# A minibinder for a bacterial SnoaL-like domain protein

The target is a bacterial SnoaL-like domain protein.

Target sequence: MKNLLLISTLMFGFVNVVDAAQSKAESEVAIAFEKYFDARENQDWDTVAAMESASGTFNTNSDGSFHKVLAKTSAAQWKASGQSGVLNTYYPEFAELADGVVYVRFYYEGIAKNGSQSSDYRTRVTQNWVKESGKWVVKTQHYSPAQFGGVHITVASDFEE

Starting binder sequence: MEKEGYYVVVLRDSEGNVYLFVVPEEEKKAFKAAMKKFRKKGEEALDEGFTLSLKLVEAEDLDSFLEEVLS

In silico complex, binder last:
Amino acid sequence: MKNLLLISTLMFGFVNVVDAAQSKAESEVAIAFEKYFDARENQDWDTVAAMESASGTFNTNSDGSFHKVLAKTSAAQWKASGQSGVLNTYYPEFAELADGVVYVRFYYEGIAKNGSQSSDYRTRVTQNWVKESGKWVVKTQHYSPAQFGGVHITVASDFEE
Amino acid sequence: MEKEGYYVVVLRDSEGNVYLFVVPEEEKKAFKAAMKKFRKKGEEALDEGFTLSLKLVEAEDLDSFLEEVLS
């Protein structure tokens, strides 16, 4: 208690010490996480592919389709997928589960596009990031529908068509 | 070339007030910022029955869409 108060009182520019402080790995993944989704938004598929595990990723989509087999998606495959949209990540939480493994959970919400179609897209997402050859990369992604997006939504039809 | 469109962010509160943000489709940063702001506003009033919706609307449909939202 005395040391915590001293740190707080002296204002060294340090945050107060609490048990929930981020680890070095969690901080590094937080940076990589932002870069990864920024790259997806900008259709920088070379960066996206480089930030996914070289041995492939385990992916589950929010559309109820059967989960994907372990596969490496190339930049060309990302481009051919036609994936686009403008989405935000909300409230990402990072937890180092083991040496070289960081779990992330967050909401991923915005407008998703598929050809000429667009939708109000709301998901909850989990990922595991792993360290490969000194770099943090995505190994797993699981998307599930999150109709309320972490907020209570009374009636969606009040806004629609 | 893609069709000209507008992102629309709509927040409706429990008193019937409507808060709108409309931006051209190419203004992605402005749309992302509006989504964060309006989502945060809805969360602060979550227990009061706020709703948030998002739509990409073609330019030719914008006026009719806004009329329906405001009606």

Every structure here, like every gain, loss or neutral result, is computed rather than measured.

## The binder's helix and neighbouring strands

Q: What does R39K do in the binder's first helix?

A: The predicted effect is strongly negative. Arg39 rests against target Tyr90 and forms a salt bridge with target Glu109, whereas the lysine mutant cannot be placed reliably. Positive charge alone seems insufficient without arginine's reach and flat, hydrogen-bonding tip.

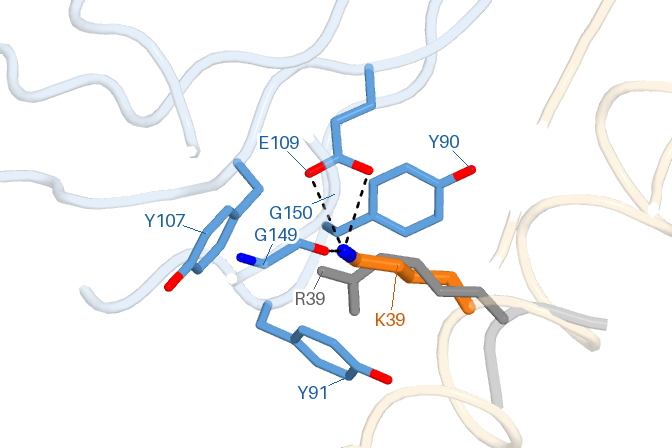
R39K, with the old side chain in gray, the new in orange and target residues, including Tyr90 and Glu109, in blue. Dashes in these pictures mark polar contacts in a single prediction; the discussion ignores those that don't recur across predictions.

Q: How does E58D, in the binder's third strand, fare?

A: Predicted binding is improved, making this the best design so far. Neither side chain keeps a contact with the target, so the contacts do not explain the gain.

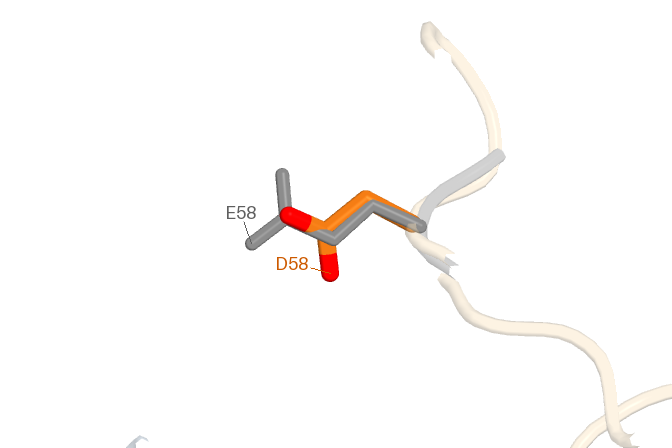
E58D, with no target residue near enough to draw.

Q: What about G5R in the first strand?

A: This replacement is predicted to be helpful and is kept. Gly5 has no lasting contact, while Arg5 sits near the similarly charged target Lys113. Binder Tyr7 gains a hydrogen bond to that lysine, which may outweigh the repulsion.

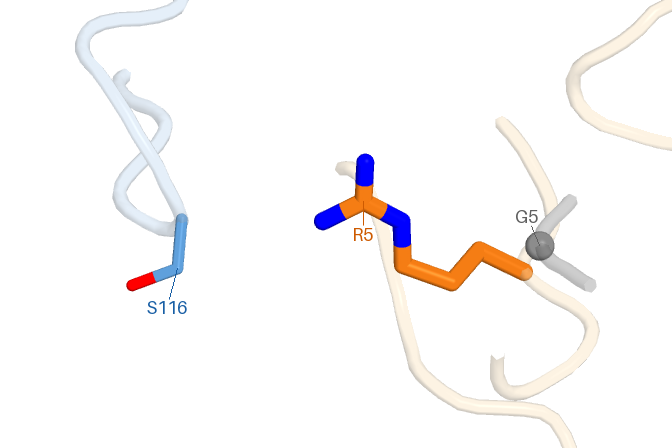
G5R beside target Ser116.

Q: What follows from K36N in the helix?

A: The mutant is inferior by the score, so Lys36 stays. Lysine lies against target Asn88 and Tyr90. Asparagine hydrogen-bonds to both but packs only against Tyr90, which binder Met35 now also meets. The new bonds may not repay the loss of lysine's long hydrocarbon stem.

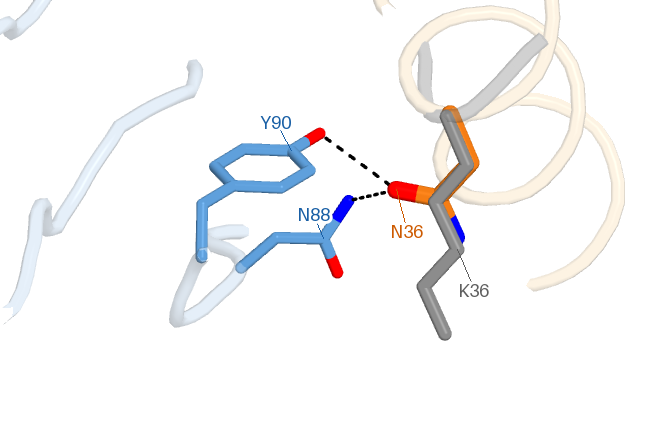
K36N near target Asn88 and Tyr90, with the old binder overlaid on the new pose.

Q: What happens when K28Y in the helix, G49Y in a loop and L54R in the third strand come together?

A: Predicted binding is sharply reduced, and no dependable pose emerges. Beforehand, binder Lys28 meets target Val86, Gly49 grazes target His152, and Leu54 nestles against target Gly110, Ile111, Asp120 and Arg122. A positive charge beside Arg122 could be costly, but the three effects cannot be separated.

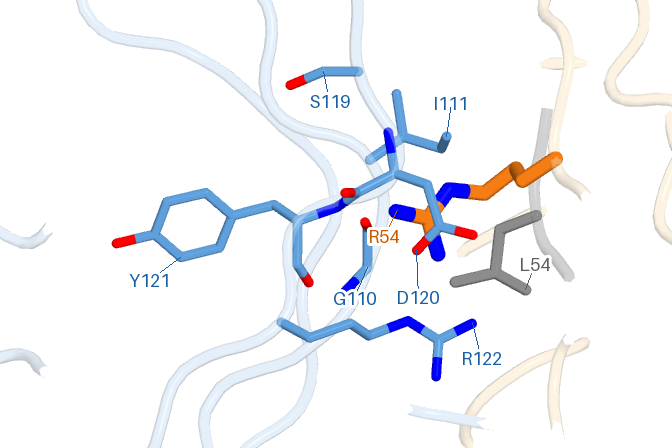
L54R overlaid on the earlier pose, near target Ile111, Asp120 and Arg122.

Q: How does the helix respond to M35L?

A: The mutant is predicted to bind more weakly. Binder Met35 presses against target Gly110, while leucine only brushes it and its neighbours. Glycine has no side chain, so reaching it plausibly takes the longer, more flexible methionine.

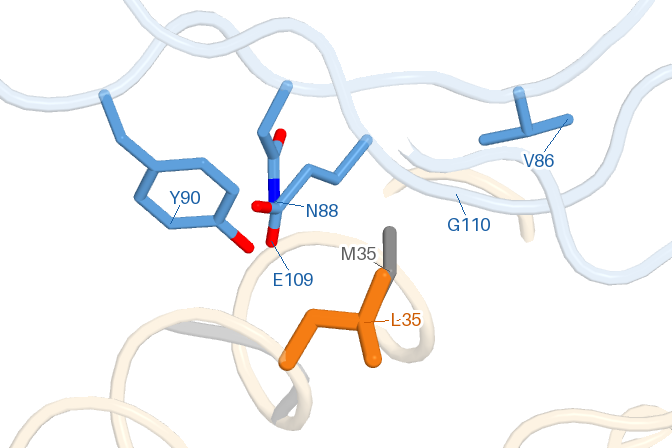
M35L with target Asn88, Tyr90, Glu109 and Gly110.

## The binder's loops, third strand and helix

Q: What does the loop replacement E48Q do?

A: Predicted binding is essentially unchanged, and Glu48 stays. The pose shifts and glutamine loses a glancing contact with target Thr154, suggesting that neither this contact nor the charge matters much.

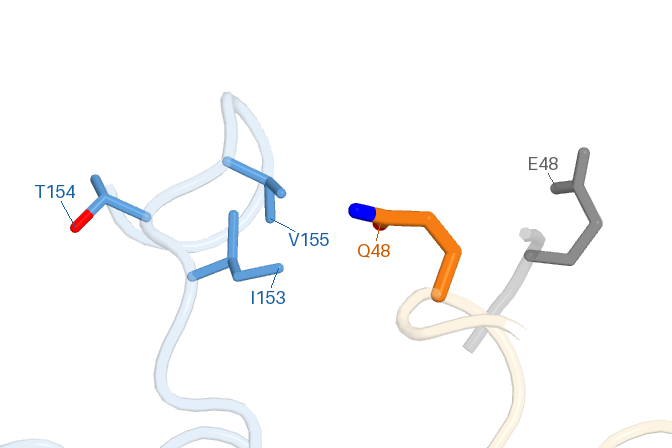
E48Q near target Ile153, Thr154 and Val155.

Q: What about K28N and K36H in the helix, plus L54S in the third strand?

A: The combination is predicted to be very harmful, leaving the binder's placement uncertain. It alters side chains that cover target Val86, Asn88, Tyr90 and the patch around Ile111. Lost nonpolar packing is a likely cause, though no single replacement can be blamed.

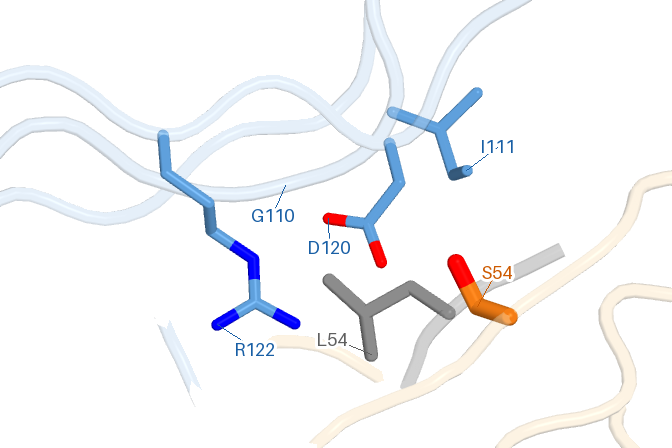
L54S superimposed on the earlier pose, with target Gly110, Ile111, Asp120 and Arg122.

Q: What comes of shortening a loop side chain with E25D?

A: The predicted effect is negative. Binder Glu25 forms a salt bridge with target Lys113, and aspartate holds no contact. With the same charge but one carbon fewer, it probably falls short.

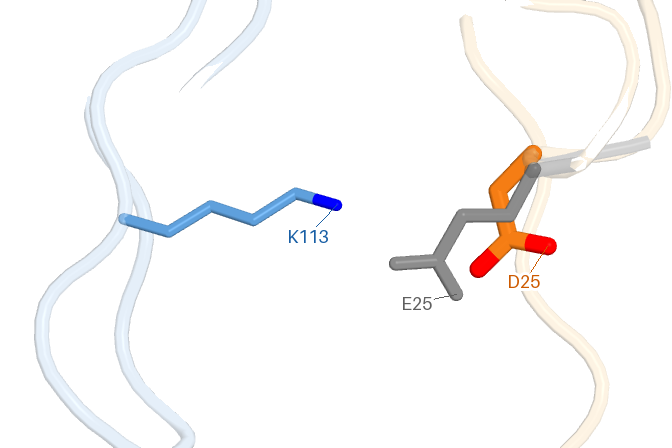
E25D beside target Lys113.

Q: How does L52E fare in the third strand?

A: It is far inferior by the score. Binder Leu52 makes a backbone hydrogen bond to target Arg122, but the mutant has no trustworthy pose. An acid might seem a natural partner for arginine, yet the backbone pairing may need a nonpolar side chain beside it.

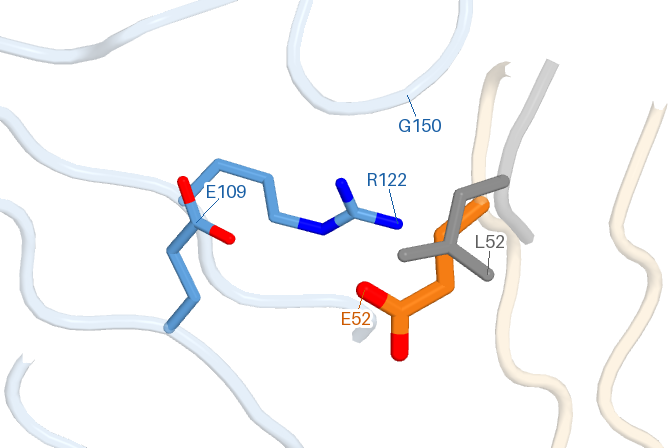
L52E overlaid on the earlier pose, near target Glu109, Arg122 and Gly150.

Q: Back in the loop, what does E48D do?

A: It is predicted to be harmless, with no clear gain, and is not kept. Aspartate skims target Thr154 just as glutamate does, which fits a peripheral role for binder position 48.

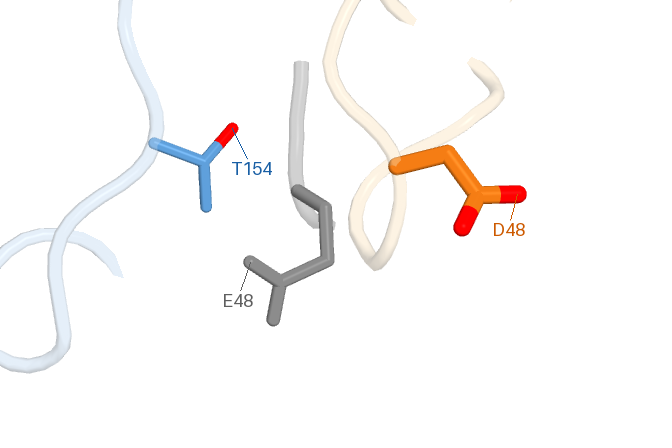
E48D beside target Thr154.

Q: And the shorter acid in the third strand, L52D?

A: Predicted binding is greatly reduced. No reliable pose remains to support the backbone bond to target Arg122. Both acids fare badly, so glutamate's length is unlikely to be the problem.

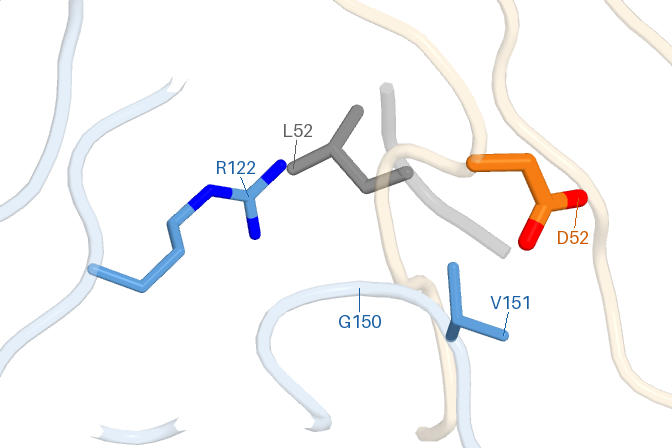
L52D placed on the earlier pose, with target Arg122, Gly150 and Val151.

Q: What does an aromatic ring do in the helix, as in R39F?

A: This mutant is predicted to bind much more weakly and cannot be positioned with confidence. In the best design so far, Arg39 lies against target Tyr90 and Tyr91 while pairing with Glu109. Phenylalanine could suit the tyrosines but offers the acid no partner, a likely reason for the loss.

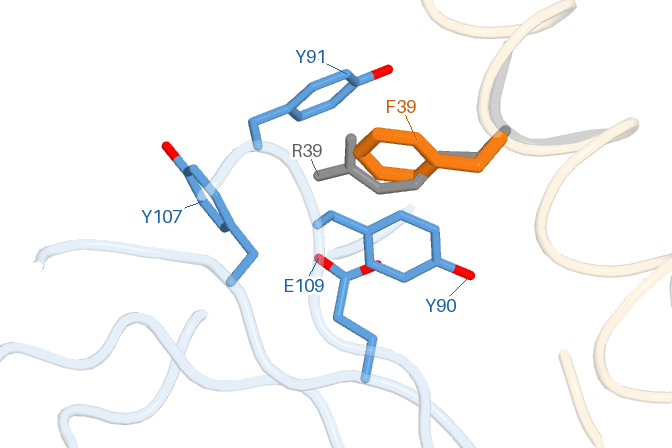
R39F overlaid on the earlier pose, among target Tyr90, Tyr91, Tyr107 and Glu109.

Q: How do the strand replacements R5A and T51N combine with E25M in a loop?

A: Together they are predicted to be harmful. Target Lys113 loses its salt bridge to binder Glu25 and its hydrogen bond to binder Tyr7, and Thr51's faint contact with target Val151 disappears. Leaving Lys113 without these partners may be the main cost, as E25D suggests, but this mutant does not isolate it.

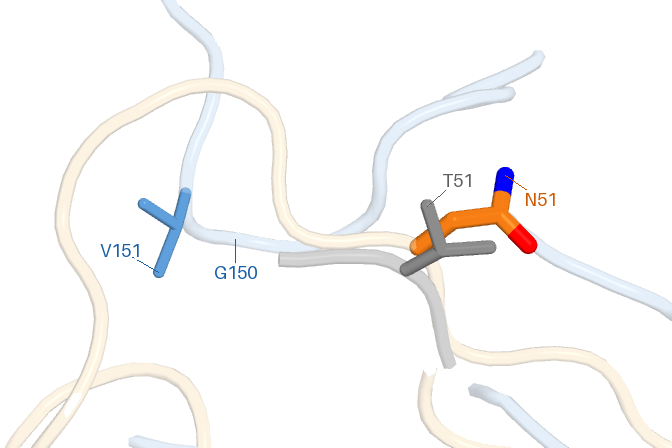
T51N near target Gly150 and Val151.

Q: What does L54H do on its own in the third strand?

A: Predicted binding is reduced. Histidine keeps leucine's backbone bond to target Asp120 and most of its packing, adding a hydrogen bond to Asp120 but losing contact with Arg122. Binder Lys32 and Met35 also gain contacts, with target Leu87 and Val86 respectively. Even so, the nonpolar patch at target Gly110 and Ile111 appears to prefer leucine.

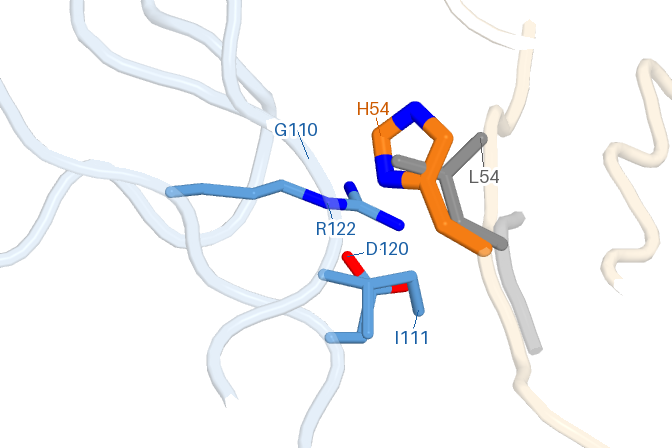
L54H with target Gly110, Ile111, Asp120 and Arg122.

Q: What about a positive charge in that strand, L52K?

A: The predicted effect is strongly negative. Leu52's backbone pairing with target Arg122 gives way to an uncertain pose. Repulsion from arginine could contribute, but both acids also do poorly, so this position probably disfavors charge of either sign.

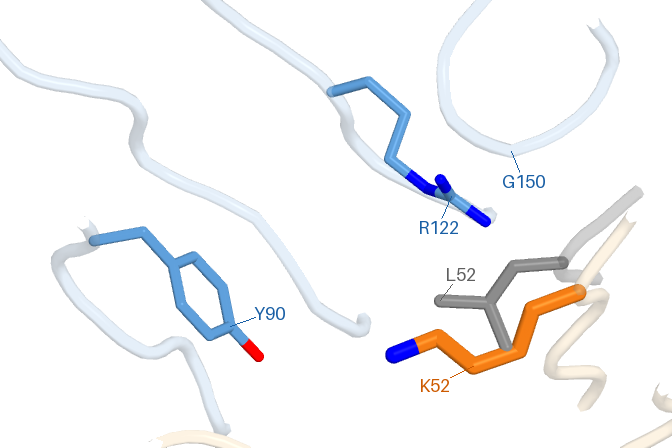
L52K superimposed on the earlier pose, near target Tyr90, Arg122 and Gly150.

Q: What happens with E4K and L46F in loops, plus F21D in the second strand?

A: The mutant is superior by the score, and all three replacements are kept. Binder Phe46 settles against target Ile153, where Leu46 has no stable contact, while positions 4 and 21 make none before or after. The new hydrophobic contact is a plausible explanation, although L46F is not tested alone.

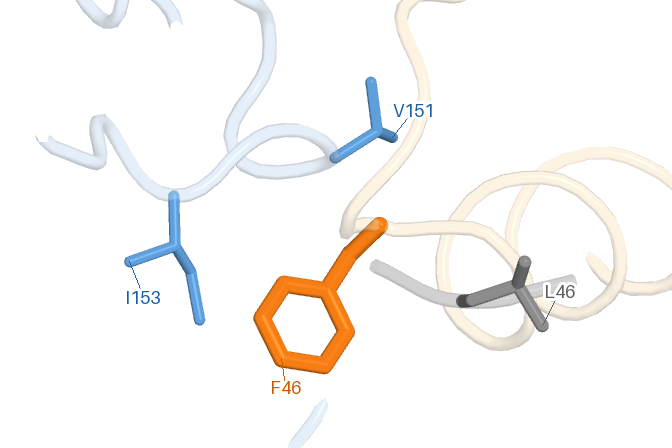
L46F near target Val151 and Ile153.

Q: How does the helix take R39H?

A: Predicted binding is much reduced. Histidine still meets target Tyr90 and Tyr91 and hydrogen-bonds to Tyr91 and Glu109, but the salt bridge and the contact with target Val151 are gone. The pose shifts, adding some packing elsewhere while binder Lys32 loses its backbone bond to target Asn88, Met35 leaves target Gly110 and Tyr7 stops packing against target Lys113. A short, mostly neutral ring apparently cannot stand in for arginine.

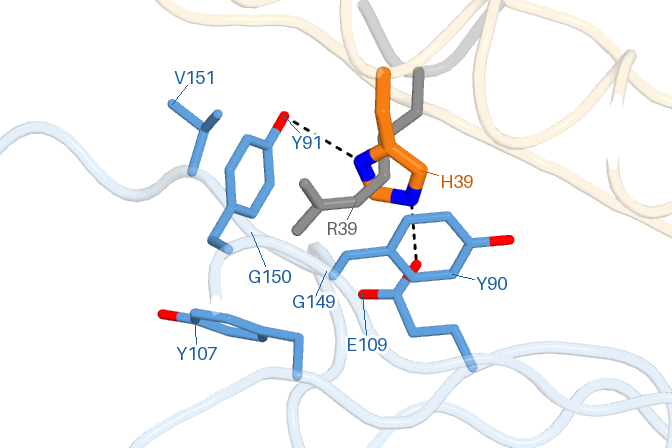
R39H among target Tyr90, Tyr91, Glu109 and Val151.

## The whole interface

The best design overall carries E4K, G5R, F21D, L46F and E58D. It is far superior to the start by the score, and its interface is modelled with confidence.

Final binder sequence: MEKKRYYVVVLRDSEGNVYLDVVPEEEKKAFKAAMKKFRKKGEEAFDEGFTLSLKLVDAEDLDSFLEEVLS

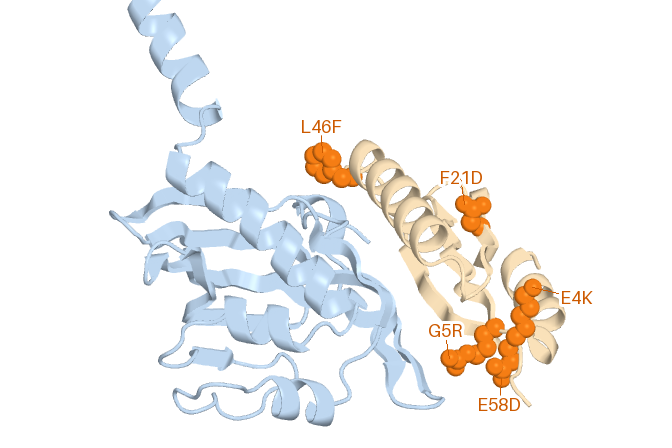
The final complex, with the target in pale blue, the binder in pale orange and changed side chains as orange spheres.

On the binder's helix, the predictions favor arginine at position 39, pairing with target Glu109 beside Tyr90 and Tyr91, over lysine, phenylalanine or histidine. They also prefer long, flexible Met35 and Lys36. On the third strand they favor leucines at 52 and 54, with backbone bonds to target Arg122 and Asp120.

Around this core, target Lys113 seems best served by binder Glu25 and Tyr7, and an aromatic residue at binder position 46 may help cover target Ile153. Binder position 48 tolerates conservative changes. The predictions argue against charge at 52, polar side chains at 54, a shorter acid at 25 and trading close packing for extra hydrogen bonds.